Substitutions in a minibinder against a glutaredoxin

The target is a glutaredoxin from Gammaproteobacteria.

Target sequence: MTFMKRVVLYSMSHCPHCDAAKKYLSQQNIQFRLVNVKTAAGQKEFSKSGYRGVPILKVGDQFINGFSIKEFNKLYQL

Starting binder, 85 residues: HSEERVEVRIRLIREKGKRLLRIEILVYNPNGEIEEEYSGPPYPAESKEQAYEALRKFARNFREVLEKYGLSEELERKLEEALNQ

Modelled complex:
């Protein structure tokens, strides 16, 4: 099965749940794009999501509010 | 107008006896903060051919950012540097 889904992690520094998400993606050998929401460009993109807190994961066209391994795996494996 | 700086990072690593290639693109804002990161998975790279295959897989998966910043030549140059170390 070829995984072609794009993964975006919306993140900031000093965010333990963000660090956990990043670590999991790396440990599972999942390619991803990290967007730093503290930068002007990152905040502009993040505001379009409608969410206010990090981490937020975008898997394909779907968002996960917060990081849950179970929720992430359900979307990523599809 | 060119207020962003882009870094291509390619590293050969060994994990559990296997040679792997890690490829990342880091985009910095003018303040020197990382604005975004593009991270590929670790690719098998025991041979030069595998390393170039890995680079092609990375380029397919991150085509938009490579085109946006004109990074195709930089990616190849960085791979050659890593292979020659």
């Amino acid at each position: 099965m070829t995984f072609m889904k794009r993964v975006v992690l919306y993140s900031m520094s000093h965010c333990p749940h963000c660090d956990a998400a990043k670590k999991y993606l790396s440990q599972q050998n999942i390619q991803f794009r990290l967007v730093n929401v503290k930068t002007a460009a990152g905040q502009k993109e993040f505001s379009k999501s409608g969410y206010r807190g990090v981490p937020i994961l975008k898997v394909g066209d779907q968002f996960i509010n917060g990081f849950s391994i179970k929720e992430f795996n359900k979307l990523y494996q599809l | 107008h060119s207020e962003e700086r882009v870094e291509v990072r390619i590293r050969l690593i060994r994990e559990k006896g296997k040679r792997l290639l890690r490829i990342e693109i880091l985009v910095y804002n003018p303040n020197g903060e990382i604005e975004e990161e593009y991270s590929g998975p670790p690719y098998p790279a025991e041979s030069k051919e595998q390393a170039y295959e890995a680079l092609r897989k990375f380029a397919r998966n991150f085509r938009e950012v490579l085109e946006k910043y004109g990074l195709s030549e930089e990616l190849e140059r960085k791979l050659e540097e890593a292979l020659n170390q």

All structures and binding outcomes here come from computation, and none has been measured.

Problem 1. Rate the substitution of the binder's glutamate 33 to lysine as positive, negative or null for affinity.

Solution. Null, by prediction. Glu33 lies in a loop and only grazes the target's Thr39, whereas lysine settles against it. The added contact appears to be worth little, and the starting design remains the running best.

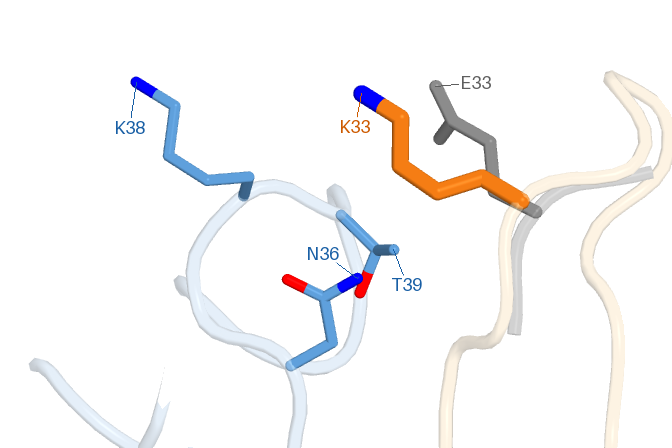
Glutamate 33 to lysine near the target's Asn36, Lys38 and Thr39, with the old side chain gray, the new one orange and target residues blue. Here and below, any dashes link polar atoms that lie close in one sampled model; the description keeps to bonds found in a majority of the models.

Problem 2. If the binder carried both glutamate 4 to arginine and isoleucine 34 to tryptophan, would it lose grip on the target?

Solution. No, its modelled grip tightens, and this becomes the running best. Both positions are in loops. Glu4 has no lasting contact, and Arg4 just brushes the target's Ala41. Trp34 keeps the backbone hydrogen bond that isoleucine makes to the target's Asn36, adds a hydrogen bond to Ser13, and lies against the target's Met12, Leu34, Val35 and Asn36. The binder's Glu33 also comes to rest on Thr39. Since the substitutions arrive together, neither can be given the credit.

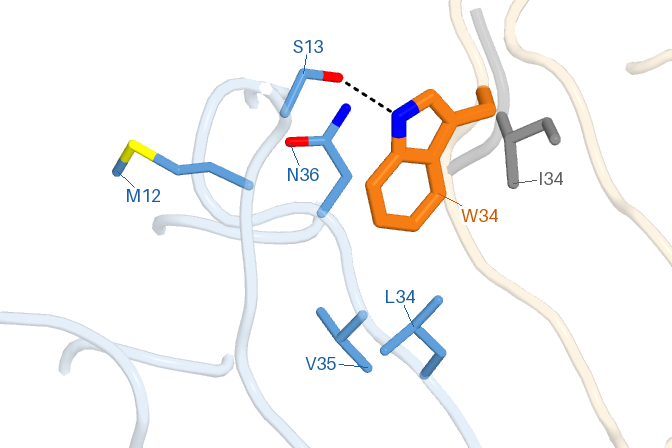
Isoleucine 34 to tryptophan, with the target's Met12, Ser13, Leu34, Val35 and Asn36.

Problem 3. Does changing the binder's glutamate 36 to proline represent an improvement in binding?

Solution. No, a large predicted regression. Glu36, in the binder's third strand, forms a salt bridge with the target's Arg33, and with proline the complex cannot be placed reliably. Proline has no charge or backbone amide hydrogen, so it may both remove the bridge and distort a strand that pairs with the target. The running best stands.

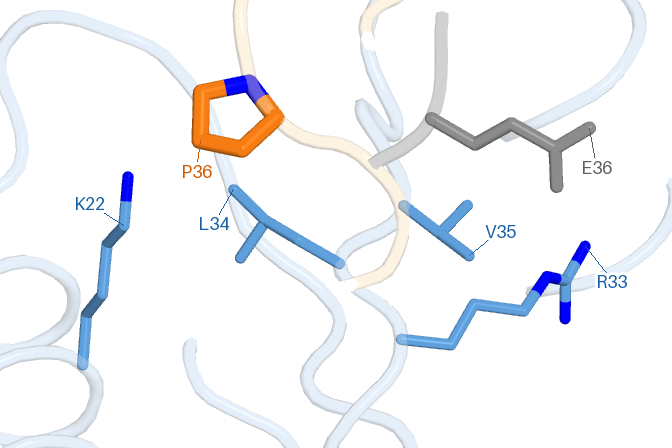
Glutamate 36 to proline, laid onto the earlier design's pose, with the target's Lys22, Arg33, Leu34 and Val35.

Problem 4. Evaluate the effect of the binder's glutamate 36 to arginine on affinity.

Solution. Computed affinity decreases sharply, so the substitution is dropped. Again no trustworthy binding arrangement emerges. Arginine fits a strand well enough, but would put a positive charge opposite the target's Arg33. Together with the proline trial, this suggests that the salt bridge itself matters.

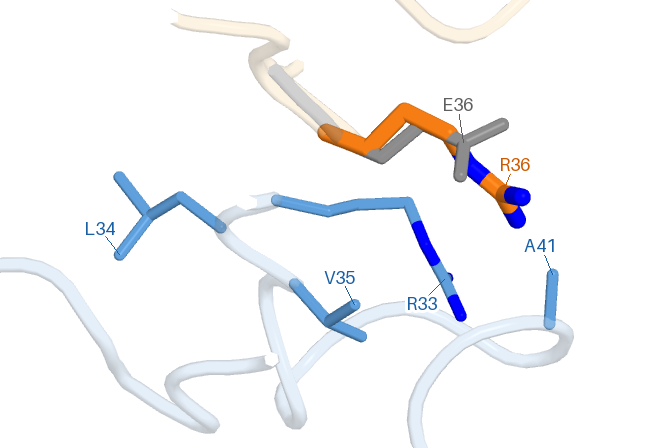
Glutamate 36 to arginine, with the target's Arg33, Leu34, Val35 and Ala41.

Problem 5. Rate the binder's glutamate 37 to lysine as positive, negative or null for affinity.

Solution. Null, most likely, and the running best is unchanged. Lysine gives up this strand position's salt bridge to the target's Lys22, but retains the backbone pairing and packing with the target's Leu34. Elsewhere, the binder's Glu64 gains a salt bridge to the target's Arg6, while Glu33 slips off Thr39. The Lys22 bridge seems dispensable, though the new one may compensate.

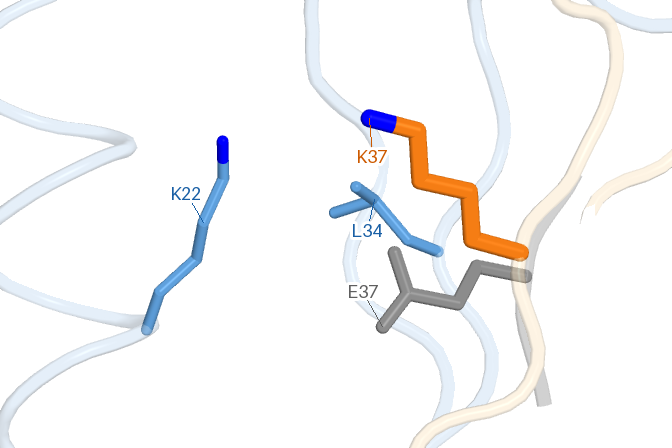
Glutamate 37 to lysine, with the target's Lys22 and Leu34.

Problem 6. If the binder's glutamate 33 were changed to tyrosine, would it lose grip on the target?

Solution. Yes, its grip is expected to loosen greatly, and the variant is set aside. Glu33 rests on the target's Thr39, while tyrosine leaves it and only skims Asn36. As lysine was tolerated, this loop may prefer a flexible, charged side chain to a ring. The small change in contacts does not explain so large a drop.

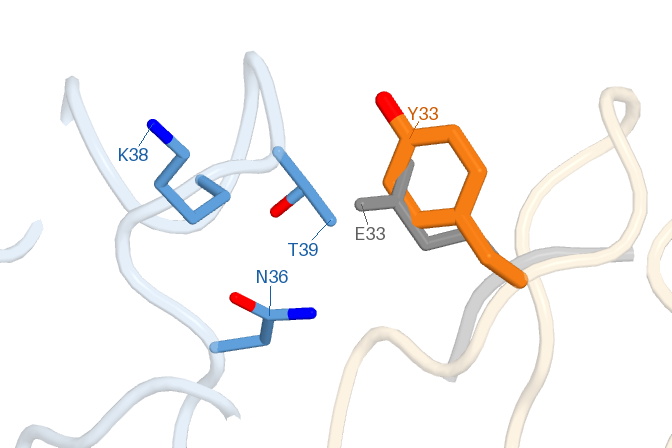
Glutamate 33 to tyrosine, with the target's Asn36, Lys38 and Thr39.

Problem 7. Does the binder's phenylalanine 62 to tyrosine represent an improvement in binding?

Solution. No, a regression in the model, so Phe62 stays. Both rings reach from the first helix to the target's Gln31, and tyrosine adds a hydrogen bond to the backbone of the target's Phe32. However, the binder's Tyr38 loses its hydrogen bond to Arg33, and its Glu33 and Trp34 lose their packing on Thr39 and Met12, respectively. The new bond may come at the expense of the wider fit.

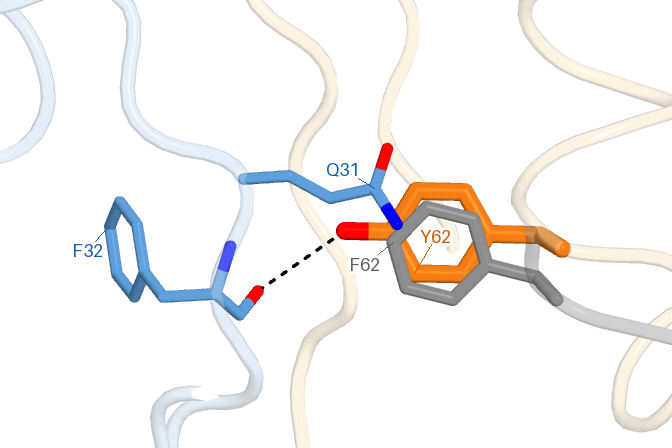
Phenylalanine 62 to tyrosine, with the target's Gln31 and Phe32.

Problem 8. Evaluate the effect of the binder's glutamate 35 to tyrosine on affinity.

Solution. Predicted affinity falls steeply, and the running best holds. Glu35, in the third strand, pairs backbone to backbone with the target's Asn36 and lays its side chain on Thr39 and Ala41. With tyrosine, the binder has no dependable position on the target. The ring is perhaps too bulky for this spot.

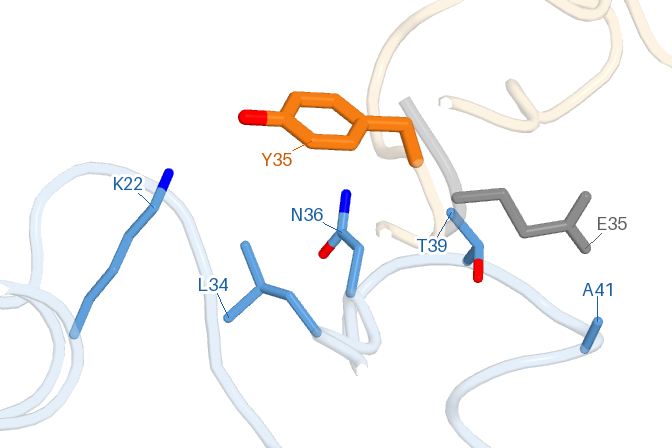
Glutamate 35 to tyrosine, laid onto the earlier design's pose, with the target's Lys22, Leu34, Asn36, Thr39 and Ala41.

Problem 9. Rate the binder's glutamate 35 to leucine as positive, negative or null for affinity.

Solution. Null, according to the model, so it is not adopted. Leucine preserves the backbone bond to the target's Asn36 and the packing on Thr39, but no longer reaches Ala41. Neither that contact nor a negative charge looks essential here.

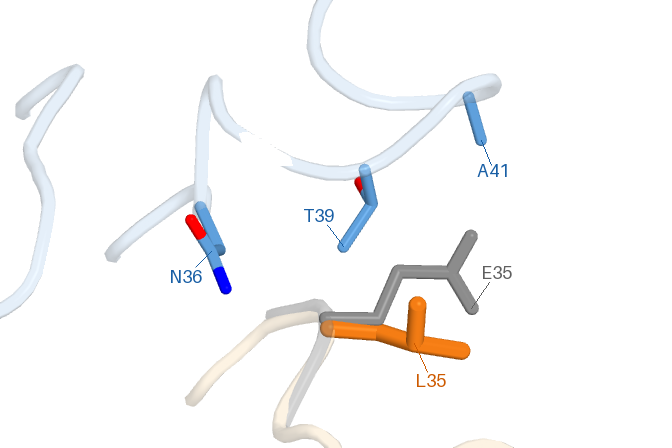
Glutamate 35 to leucine, with the target's Asn36, Thr39 and Ala41.

Problem 10. If the binder's tryptophan 34 were changed to leucine, would it lose grip on the target?

Solution. No, its predicted grip tightens, and this is the new running best, with Arg4 carried along. Leucine keeps only the backbone hydrogen bond to the target's Asn36. All of tryptophan's packing and its bond to Ser13 disappear, and the binder's Glu37 stops packing on the target's Leu34. The contacts do not account for the gain, but they suggest that the large ring is unnecessary.

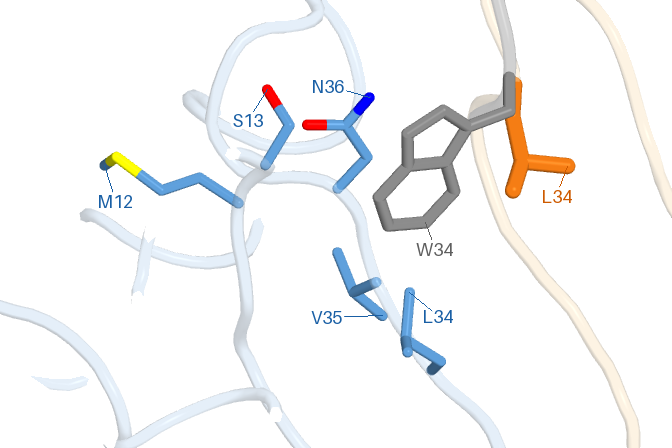
Tryptophan 34 to leucine, with the target's Met12, Ser13, Leu34, Val35 and Asn36.

Problem 11. Does the binder's tyrosine 38 to tryptophan represent an improvement in binding?

Solution. No, computed binding is neither better nor worse, and Tyr38 stays. From the third strand, either ring lies against the target's Arg33, but only tyrosine hydrogen bonds to it. In the variant, the binder's Asn61 gains a backbone hydrogen bond with the target's Arg6, and Pro41 leaves the target's Asn29. An aromatic face against the arginine may be enough.

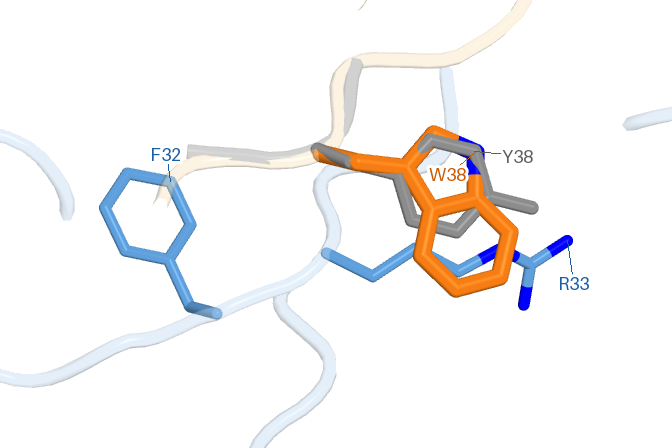
Tyrosine 38 to tryptophan, with the target's Phe32 and Arg33.

Problem 12. Evaluate the effect of the binder's phenylalanine 62 to arginine on affinity.

Solution. The model shows no discernible effect, and the running best stands. Arginine still packs on the target's Gln31 and adds a hydrogen bond to the Phe32 backbone. The binder's Tyr38 loses its bond to Arg33, and Asn61 lets go of Gln31. Tyrosine 62 made the same exchange between Phe32 and Arg33 yet fared worse, so that exchange alone cannot explain its result. Arginine's flexibility may help it fit.

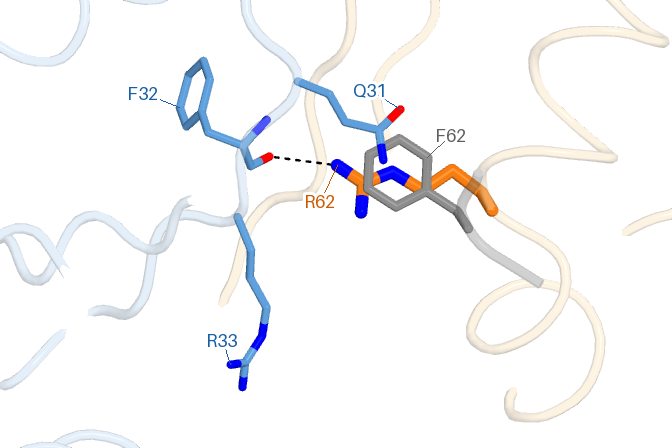
Phenylalanine 62 to arginine, with the target's Gln31, Phe32 and Arg33.

Problem 13. Rate the binder's glutamate 35 to methionine as positive, negative or null for affinity.

Solution. Negative, by prediction, so Glu35 is kept. Methionine holds the backbone bond to the target's Asn36 and the packing on Thr39, while losing Ala41. Leucine had the same contacts at no apparent cost, albeit beside the binder's earlier Trp34, so the contacts leave this decline unexplained.

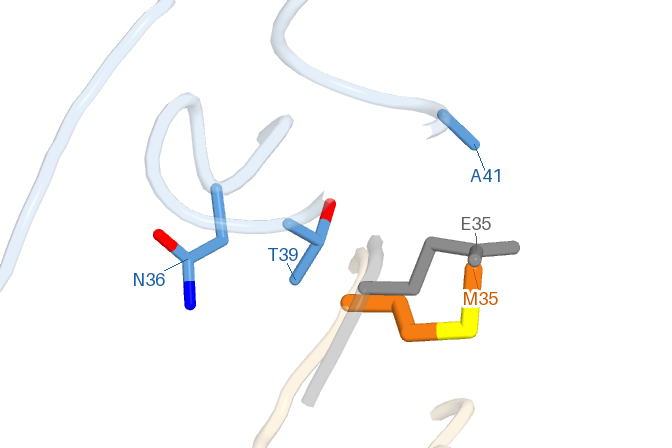
Glutamate 35 to methionine, with the target's Asn36, Thr39 and Ala41.

Problem 14. If the binder carried both glutamate 35 to leucine and glutamate 36 to proline, would it lose grip on the target?

Solution. Yes, its modelled grip loosens severely, and neither substitution is kept. The two glutamates engage the target's Asn36, Thr39, Ala41 and Arg33, whereas the variant has no credible docked structure. In the separate trials, leucine was neutral and proline very damaging, which points to proline as the likely cause.

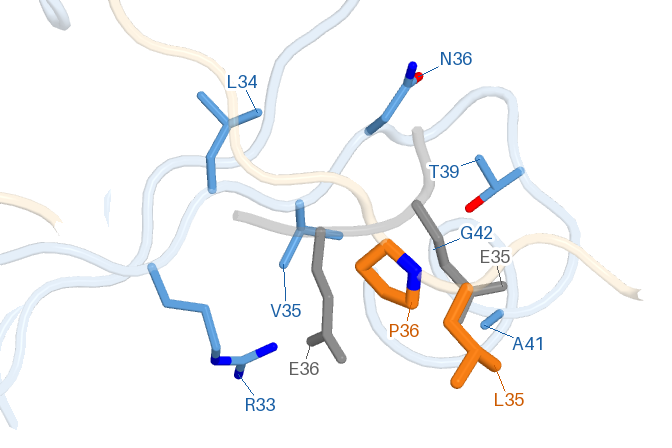
Glutamate 35 to leucine and glutamate 36 to proline, with target residues including Arg33, Asn36, Thr39 and Ala41.

Problem 15. Does the binder's glutamate 64 to tryptophan represent an improvement in binding?

Solution. No, a regression is predicted, and the running best holds. Glu64, on the first helix, forms a salt bridge with the target's Arg6, while tryptophan finds no stable partner. Losing the charge pair with nothing in return plausibly explains the result.

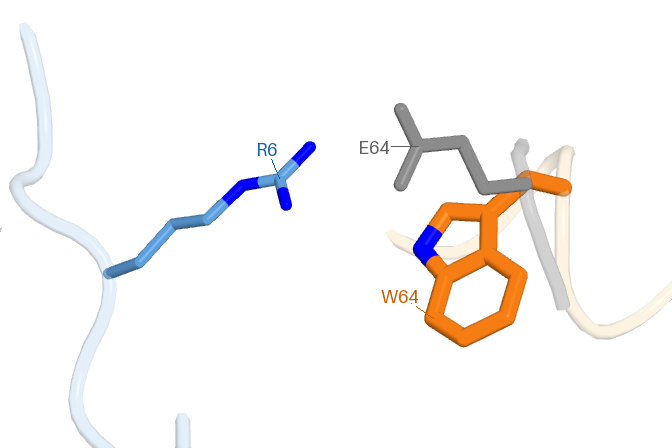
Glutamate 64 to tryptophan, with the target's Arg6.

Problem 16. Evaluate the effect of the binder's asparagine 29 to aspartate on affinity.

Solution. Computed affinity is essentially unchanged, and the substitution is not taken up. Either side chain in this loop only grazes the target's Thr39, although the binder's Glu35 loses its packing there in the variant. The added charge apparently has no partner to act on.

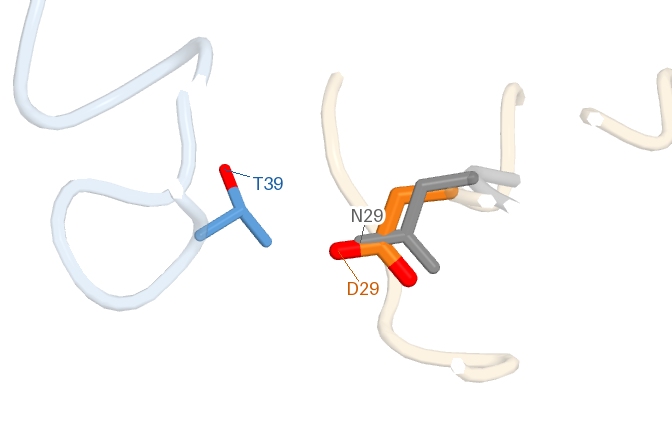
Asparagine 29 to aspartate, with the target's Thr39.

Problem 17. Rate the binder's glutamate 35 to asparagine as positive, negative or null for affinity.

Solution. Negative, most likely, so glutamate remains. Asparagine keeps the backbone bond to the target's Asn36, but swaps packing on Thr39 and Ala41 for a hydrogen bond to Thr39. A short polar group may be a poor replacement, although methionine shows that packing on Thr39 is not sufficient either.

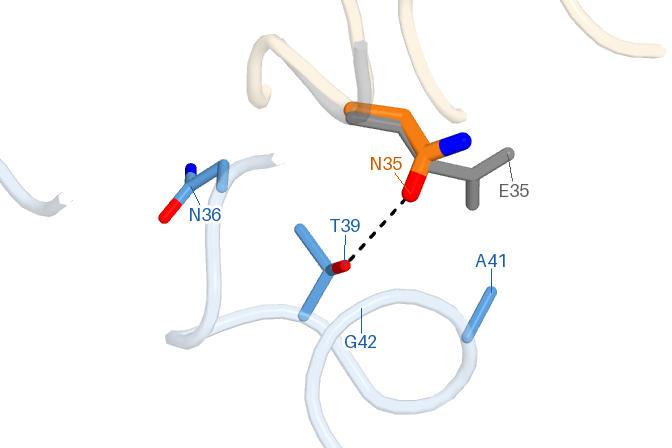
Glutamate 35 to asparagine, with the target's Asn36, Thr39, Ala41 and Gly42.

Problem 18. If the binder's valine 8 were changed to isoleucine, would it lose grip on the target?

Solution. No, its expected grip stays the same, as does the running best. This position in the first strand has no persistent target contact with either residue, so an extra methylene presumably changes little.

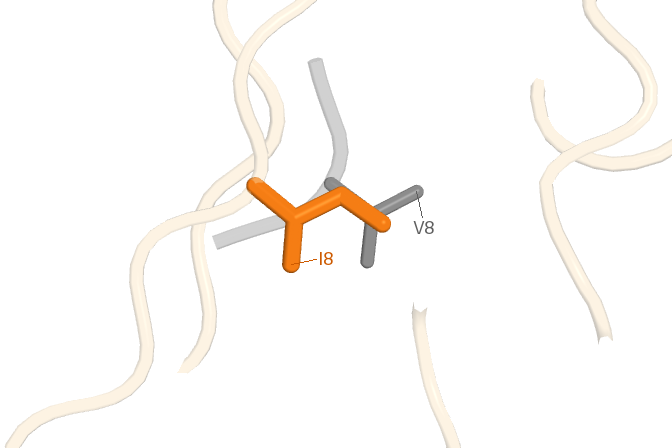
Valine 8 to isoleucine, with no target residue close enough to be drawn.

Problem 19. Does the binder's serine 39 to isoleucine represent an improvement in binding?

Solution. Yes, a predicted improvement, and it becomes the running best. Isoleucine keeps serine's backbone pairing and packing with the target's Phe32 and extends onto the target's Leu34. A branched, nonpolar side chain suits a strand and probably covers this hydrophobic pair better. The binder's Arg22 also gains a hydrogen bond to the target's Ser26, while Glu37 loses its bridge to Lys22 and Pro42 leaves the target's Asn29.

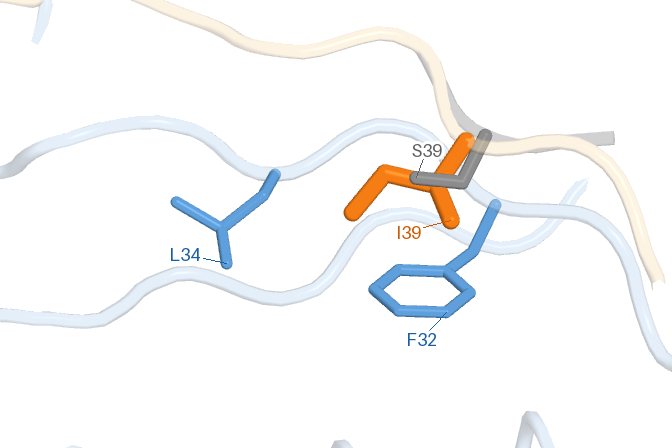
Serine 39 to isoleucine, with the target's Phe32 and Leu34.

The best design overall carries Arg4, Leu34 and Ile39. It is predicted to bind far better than the starting design, and its interface is modelled with confidence.

Final binder: HSERRVEVRIRLIREKGKRLLRIEILVYNPNGELEEEYIGPPYPAESKEQAYEALRKFARNFREVLEKYGLSEELERKLEEALNQ

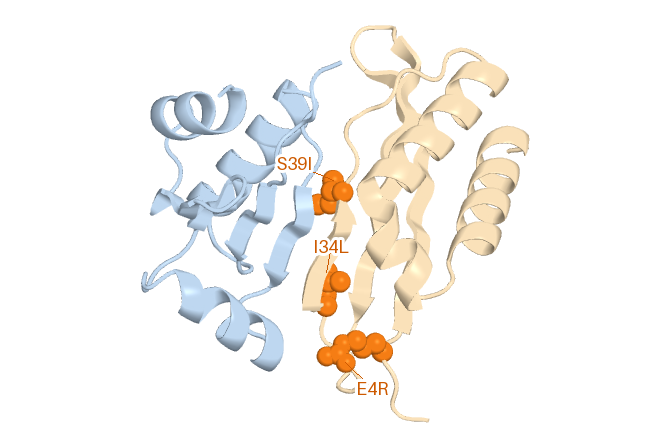
The whole final complex, with the target pale blue, the binder pale orange and the side chains that differ from the start as orange spheres.

For this target, the predictions favor a binder strand whose positions 35, 37 and 39 pair through the backbone with the target's Asn36, Leu34 and Phe32, respectively. They favor glutamate at binder positions 36 and 64, facing the target's Arg33 and Arg6, an aromatic ring at 38 against Arg33, and isoleucine at 39 over the target's Phe32 and Leu34. Binder position 35 does best with glutamate or leucine, 33 with glutamate or lysine, and 34 with leucine rather than tryptophan. Phenylalanine or arginine at 62 serves to cover the target's Gln31.

The predictions argue most strongly against proline or arginine at binder position 36 and tyrosine at 33 or 35. They also disfavor methionine or asparagine at 35, tyrosine at 62 and tryptophan at 64.